Researcher: This site on an alphaproteobacterial MAE-28990/MAE-18760-like HEPN domain protein mixes oily helical surfaces with charged side chains and loops. How does a nanobody cover the oily parts without stranding a charge?

The target is MLKSISSILDADIRFRNLADPSGIRSMTIADLHMMIEPIQLSNAVPEEIRREFDTARNAFVYAWFVYEFATLAELAGYTALELALRRRVDPAPPNTSRSPGLSRLLQMAIEKGYLERADFEVPSPSGTSATACQLDFIPMLRNHVAHGNVHLLPQGALESLRLCQAVIDRLYPPQP

The starting nanobody is EVQLVESGGGLVQAGGSLRLSCVASGIPYISYYMAWYRQPPGNERDWVATIFSEFAKYADSVKGRFTVSRDNAKNTLYLQMNSLEPEDTATYYCWDSTNKIWGQGTLVTVSS

Here is the predicted structure of the unmutated complex.
Amino acid sequence: MLKSISSILDADIRFRNLADPSGIRSMTIADLHMMIEPIQLSNAVPEEIRREFDTARNAFVYAWFVYEFATLAELAGYTALELALRRRVDPAPPNTSRSPGLSRLLQMAIEKGYLERADFEVPSPSGTSATACQLDFIPMLRNHVAHGNVHLLPQGALESLRLCQAVIDRLYPPQP
Amino acid sequence: EVQLVESGGGLVQAGGSLRLSCVASGIPYISYYMAWYRQPPGNERDWVATIFSEFAKYADSVKGRFTVSRDNAKNTLYLQMNSLEPEDTATYYCWDSTNKIWGQGTLVTVSS
Repeated sequence: MLKSISSILDADIRFRNLADPSGIRSMTIADLHMMIEPIQLSNAVPEEIRREFDTARNAFVYAWFVYEFATLAELAGYTALELALRRRVDPAPPNTSRSPGLSRLLQMAIEKGYLERADFEVPSPSGTSATACQLDFIPMLRNHVAHGNVHLLPQGALESLRLCQAVIDRLYPPQP
Repeated sequence: EVQLVESGGGLVQAGGSLRLSCVASGIPYISYYMAWYRQPPGNERDWVATIFSEFAKYADSVKGRFTVSRDNAKNTLYLQMNSLEPEDTATYYCWDSTNKIWGQGTLVTVSS
């Protein structure tokens, strides 16, 4: 439903009863801003990719007004990730019928040494197996948000954007 | 303080089913990255499954038999265990990968 002009600046009703991460008080738009503020691409990342990712960051904050903007933010984060991967690992002239998908682009980045699976393992204490890898979730997460109908807490979009930021920054490490 | 409390463990016959719960308290939302580990008697903790959002990855030994799910409204993570085998006997722990916190564990015993 399009938000009415009389309520266009009101918080989405799903935020009116949602406690902040500490559980002490209701969330505010400033809380969303504080949550996303540290999730920023480094200046070593090309400007076009940084602008796309900043669009995702702004959309995350504006989920305050329209809760589903968290889904748009997530989608824009994966768009920036895919752009970063293509520019980094697929420099050949466009192949109209055989362009690699997101899973293949990630694998190519690993093969070229731009990404290490060990850097994305879920931490485990000594004496346990550490077999989960965050990279393996990315294609499923991207496809999930492409369906558009997501009832996630803001923390879900935040974690997806944090993962995108971590991968993109490794594709473009700062110069020594 | 953030705390994780597992429940639902017990004694079950081989081939049976059991559902474990992990309730998070001290935060308004259970973490997006959660995992289950298990510690067989006299052994180290082994990875069982990891959930990110609604998507899970499983150890080969449990794939097809175990299912992880979450209920964000109840701050609860679940592990549905089907077709249990004696080798599944262990103390099961939930793990919050974001806050790096273990639960206290719940014992599952699968008898022949």

Modeller: Every structure, gain, loss and tie here is a computational estimate, not a measurement. Numbering runs sequentially along each chain, without an antibody scheme. Substituted residues belong to the binder, and the partners they touch to the target. The parent is the best design so far.

Researcher: In CDR2, Phe52 rests against the target's Phe137, Leu141 and Glu159, while Ala56 grazes Phe137. What happens to binding when both become Asp?

Modeller: It likely drops sharply, and no reliable bound pose emerges. Two carboxylates probably suit neither the hydrophobic patch nor the nearby Glu159.

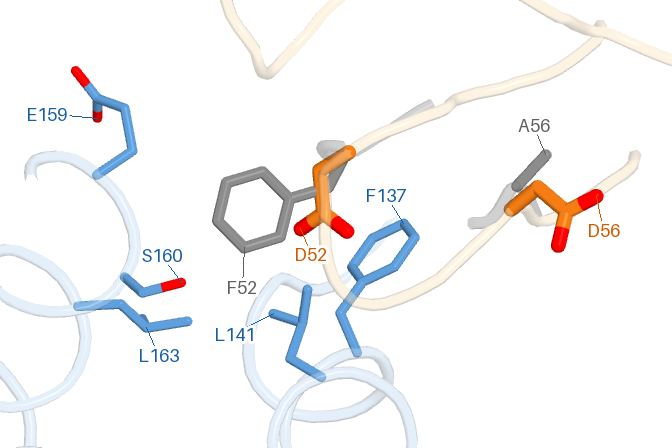
Phe52 to Asp and Ala56 to Asp, overlaid on the parent's pose near Phe137, Leu141 and Glu159, with old side chains gray, new ones orange and target residues blue. The close-ups each come from a single predicted structure, whose polar contacts are dashed; the description keeps to bonds found in a majority of the models.

Researcher: Tyr32 in CDR1 touches Leu152, Gly156 and Glu159, and Thr98 in CDR3 hardly reaches Glu159. How does Tyr32 to Phe with Thr98 to Arg fare?

Modeller: Better, by prediction, so it becomes the parent. Phe32 lies against Leu153, Gln155 and Gly156. Arg98 forms a salt bridge with Glu159, plausibly outweighing repulsion from the target's Arg162, though neither substitution is isolated.

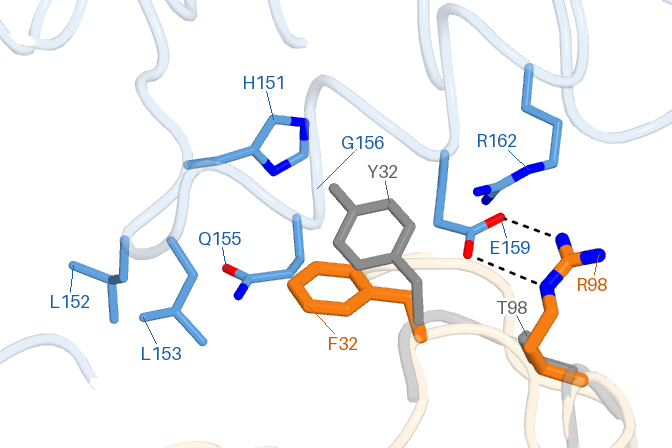
Tyr32 to Phe and Thr98 to Arg, with Leu153, Gly156, Glu159 and Arg162.

Researcher: Tyr29 in CDR1 contacts Leu153 and hydrogen-bonds to Ala19's backbone. Lys57 in CDR2 lies on Asp136 and Phe137. Before I order Tyr29 to Asn with Lys57 to Arg, does it hurt binding?

Modeller: Yes, predicted binding suffers, and the parent stays. Arg57 adds contacts with Ala132 and Met140 and a hydrogen bond to Asp136's backbone, but Asn29 only skims Leu153 and Gln155. Losing the tyrosine may cost more than arginine returns.

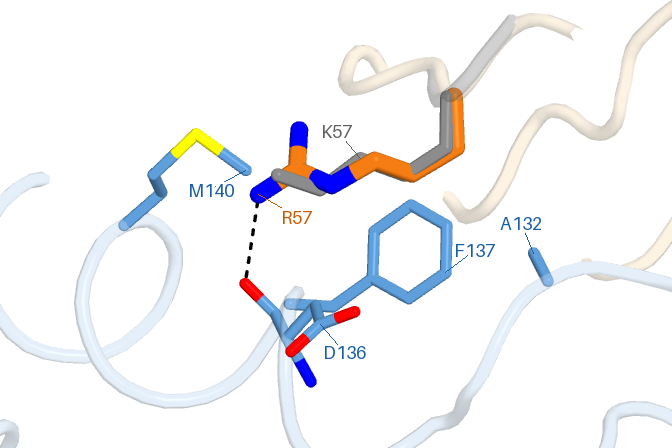
Lys57 to Arg, with Ala132, Asp136, Phe137 and Met140.

Researcher: Phe32 touches Leu153, Gln155 and Gly156, and Phe52 touches Phe137, Leu141, Glu159 and Leu163. Does Phe32 to Gln with Phe52 to Arg gain or lose affinity?

Modeller: It gains predicted affinity and is carried forward. Gln32 meets Gly156 and Glu159. Arg52 still covers Phe137 and Leu141, and adds hydrogen bonds to Ser160 and Gly156's backbone. Its long hydrocarbon stem and polar tip seem to match this mixed surface, although Gln32 may contribute.

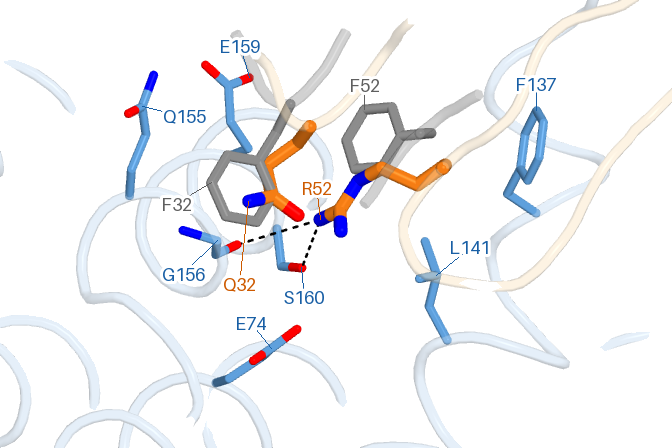
Phe52 to Arg and Phe32 to Gln, with Phe137, Leu141, Gly156, Glu159 and Ser160.

Researcher: Gln32 sits against Gly156 and Glu159, while Glu54 in CDR2 brushes His144. True or false: Gln32 to Tyr with Glu54 to Pro would favor binding.

Modeller: True in the model, making this the parent. Tyr32 lies against Pro123 and Glu159, and Pro54 settles on His144, perhaps also stiffening its loop. Elsewhere in CDR1, Tyr29 now hydrogen-bonds to Glu159, and Ile30 reaches Leu152 and Leu153.

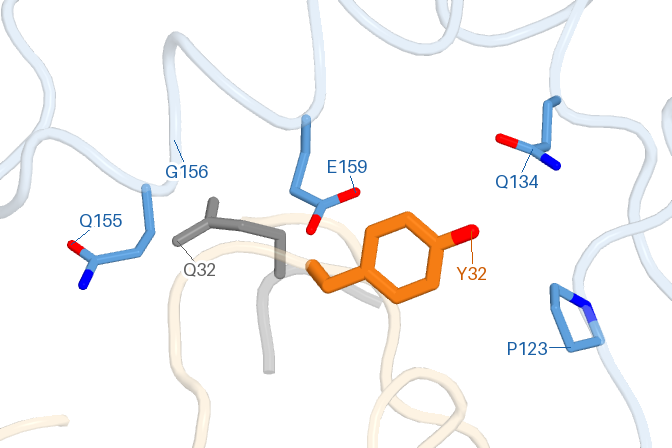
Gln32 to Tyr, with Pro123, Gly156 and Glu159.

Researcher: Lys57 lies along Asp136 and Phe137, and Arg98 pairs with Glu159. What happens with Lys57 to Trp and Arg98 to His?

Modeller: Binding likely falls steeply, with no dependable pose, so the parent stands. Both positions give up a positive charge beside an acidic target residue, which may explain it.

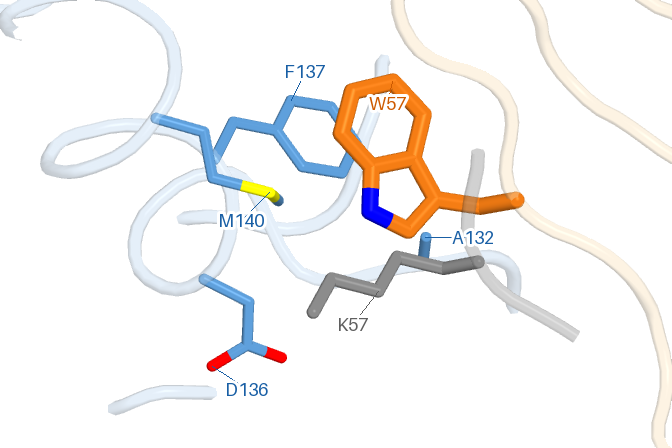
Lys57 to Trp, with Ala132, Asp136, Phe137 and Met140.

Researcher: Phe55 in CDR2 covers Phe137, Met140, Leu141 and His144. How does Phe55 to Met fare, with Arg98 to His again replacing Glu159's partner?

Modeller: It is predicted to fare worse. Met55 retains only Phe137 and Met140, and His98 finds no stable partner. Histidine is shorter and mostly uncharged, so weaker packing and the missing salt bridge could both matter.

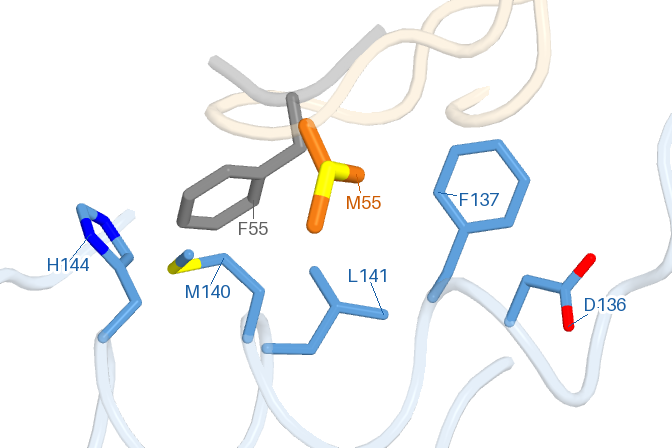
Phe55 to Met, with Phe137, Met140, Leu141 and His144.

Researcher: Tyr32 touches Pro123 and Glu159, and Phe55 covers that same patch. Before I order Tyr32 to Phe with Phe55 to Leu, does it hurt?

Modeller: Yes, modelled binding weakens. Phe32 moves to Gln155 and Gly156, Leu55 misses His144, and the binder loses Tyr29's hydrogen bond and Ile30's leucine contacts. Phe32 appeared in an earlier improvement, so the blame may lie with Leu55 or the changed surroundings.

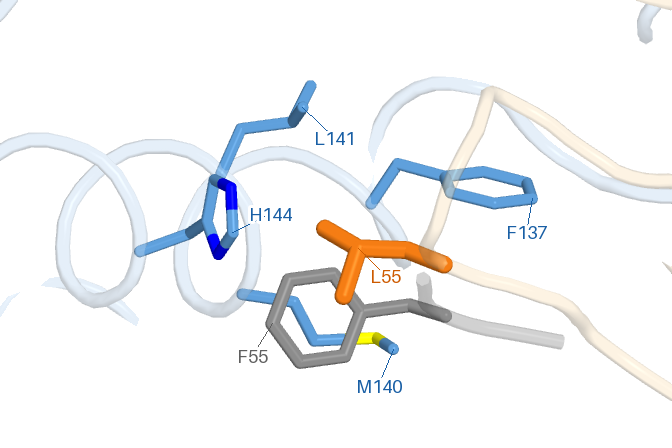
Phe55 to Leu, with Phe137, Met140, Leu141 and His144.

Researcher: In CDR1, Ser31 touches Gln155 and hydrogen-bonds to Gly156's backbone, while Tyr33 meets Val122, Gln134 and Phe137. Does Ser31 to Thr with Tyr33 to Leu gain or lose affinity?

Modeller: Neither; predicted affinity is about conserved, and the parent remains. The pose shifts, leaving Thr31 just grazing Glu159. Leu33 keeps Gln134 and hydrogen-bonds to Glu159 through its backbone. New contacts, including Tyr32's hydrogen bond to Leu153's backbone, may offset the losses.

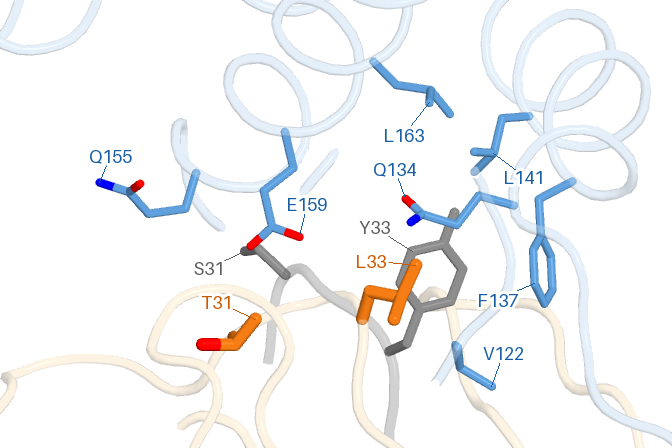
Tyr33 to Leu and Ser31 to Thr, with Val122, Gln134, Phe137, Gln155 and Glu159.

Researcher: Tyr33 spans Val122, Gln134 and Phe137, and Pro54 rests on His144. True or false: Tyr33 to Asn with Pro54 to Glu would favor binding.

Modeller: False; it is expected to disfavor binding strongly. Asn33 scarcely reaches Glu159, and Glu54 only brushes His144. Small, polar asparagine probably cannot supply the hydrophobic bulk of tyrosine or leucine, though losing proline may also count.

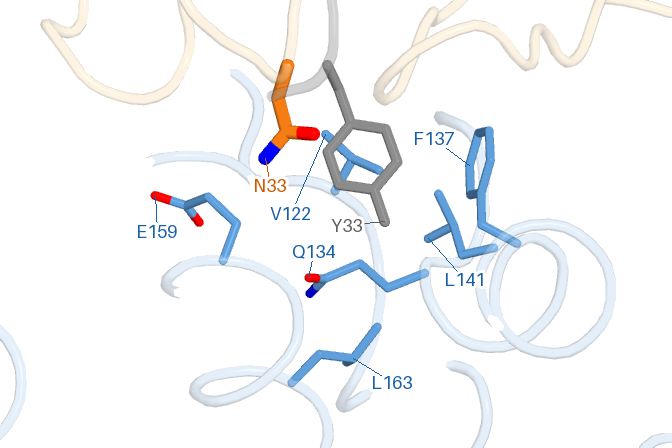
Tyr33 to Asn, with Val122, Gln134, Phe137 and Glu159.

Researcher: Ile30 lies on Leu152 and Leu153, and Thr50 in CDR2 on Val122 and Ala132. What happens with Ile30 to Asn and Thr50 to Lys?

Modeller: Binding likely drops heavily, and no trustworthy pose forms. Both partner surfaces are nonpolar, so an amide and a long charged chain probably shed water without compensation.

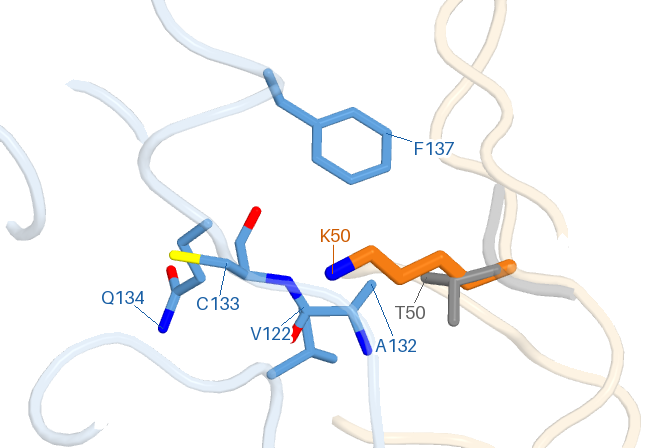
Thr50 to Lys, overlaid on the parent's pose, with Val122, Ala132 and Phe137.

Researcher: With Phe55 on its patch from Phe137 to His144 and Arg98 paired with Glu159, how does Phe55 to Trp plus Arg98 to Lys fare?

Modeller: Far worse, by prediction. Trp55 touches the same residues, but Lys98 holds no lasting contact, and several CDR1 contacts vanish. Charge alone may not replace arginine's reach and forked tip, though tryptophan's bulk could also disturb the fit.

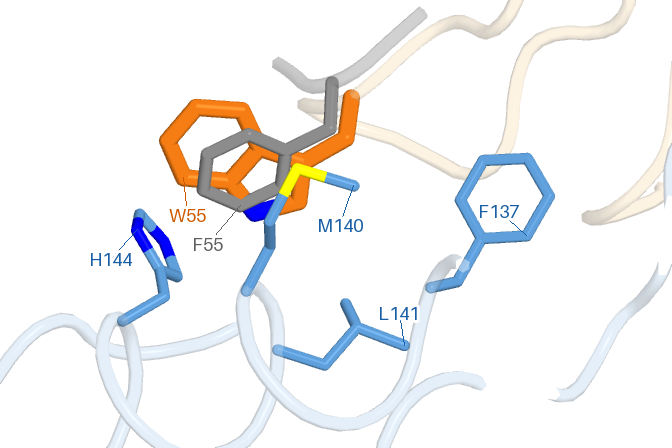
Phe55 to Trp, with Phe137, Met140, Leu141 and His144.

Researcher: Arg52 hydrogen-bonds to Gly156 and Ser160, and shares Phe137 and Leu141 with Phe55. Before I order Arg52 to His with Phe55 to Ser, does it hurt?

Modeller: Yes, computed binding suffers badly. His52 keeps Phe137 and Leu141 but neither hydrogen bond, while Ser55 loses Leu141 and His144. Both side chains seem too short for their jobs.

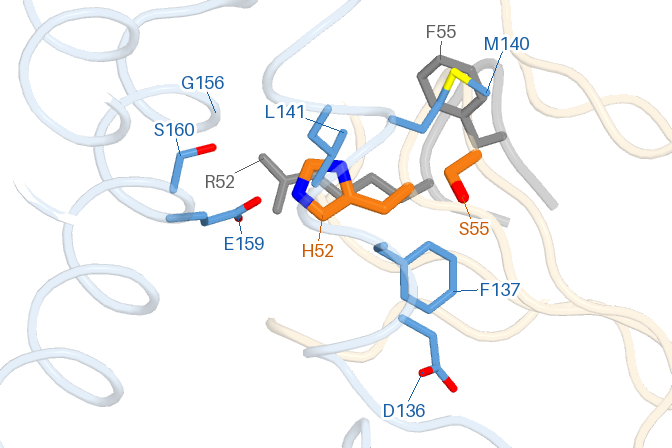
Arg52 to His and Phe55 to Ser, with Phe137, Met140, Leu141, Gly156 and Ser160.

Researcher: Pro54 touches His144, and Arg98 bridges to Glu159. Does Pro54 to Glu with Arg98 to Thr, restoring both starting residues, gain or lose affinity?

Modeller: It loses predicted affinity. Glu54 does hydrogen-bond to His144, but Thr98 makes no consistent contact. The new bond apparently cannot repay the lost salt bridge and CDR1 contacts.

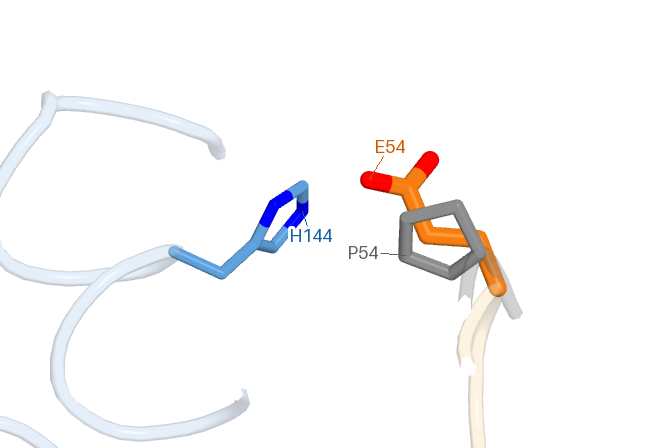
Pro54 to Glu, beside His144.

Researcher: Tyr33 contacts Val122, Gln134 and Phe137, and Thr50 contacts Val122 and Ala132. True or false: Tyr33 to Asn with Thr50 to Trp would favor binding.

Modeller: False; predicted binding is far weaker. Asn33 hydrogen-bonds to Gln134 and, through its backbone, Glu159. Trp50 spreads from Glu121 to Phe137, but the pose shifts and Tyr29 and Ile30 lose contacts. Tryptophan may be too bulky, although Asn33 also accompanied a large loss earlier.

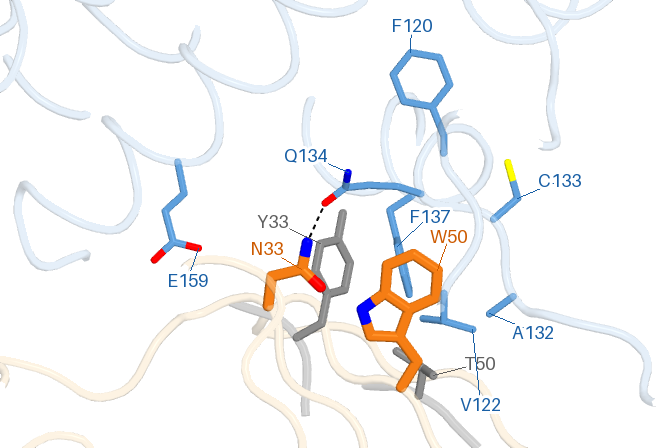
Thr50 to Trp and Tyr33 to Asn, with Val122, Ala132, Gln134, Phe137 and Glu159.

Researcher: Which design comes out best?

Modeller: The standing parent, carrying Phe52 to Arg, Glu54 to Pro and Thr98 to Arg, with Tyr32 restored. It is predicted to bind far better than the start, with a confidently modelled interface.

Its sequence is EVQLVESGGGLVQAGGSLRLSCVASGIPYISYYMAWYRQPPGNERDWVATIRSPFAKYADSVKGRFTVSRDNAKNTLYLQMNSLEPEDTATYYCWDSRNKIWGQGTLVTVSS

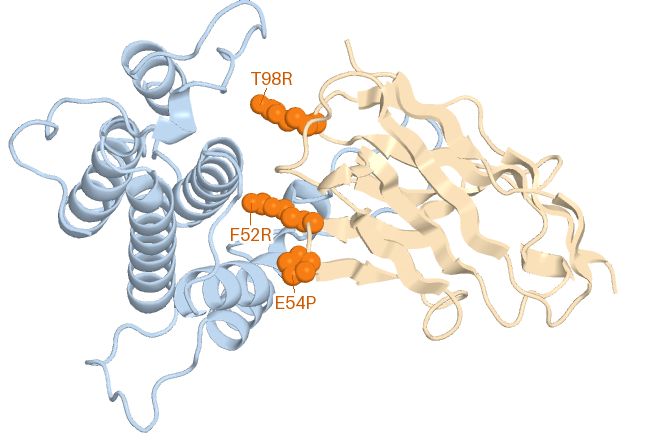
The final complex, with the target pale blue, the binder pale orange and side chains that differ from the start as orange spheres.

Researcher: So what does this target want from a binder?

Modeller: Substitutions came in pairs, so individual preferences are inferences. The predictions favor Arg52 spanning the target's hydrophobic patch and its polar rim, Arg98 pairing with Glu159, and Lys57 beside Asp136. They favor Phe55 and Pro54 over the surface from Phe137 to His144, tyrosines at 29 and 32, hydrophobic bulk at 30 and 33, and compact Thr50. Around these, the binder's Tyr37, Trp47 and Trp95 hold the target loop from Pro123 to Ala132. They disfavor acids at 52 and 56, small polar replacements for hydrophobic side chains, long or bulky residues at 50, and giving up either arginine.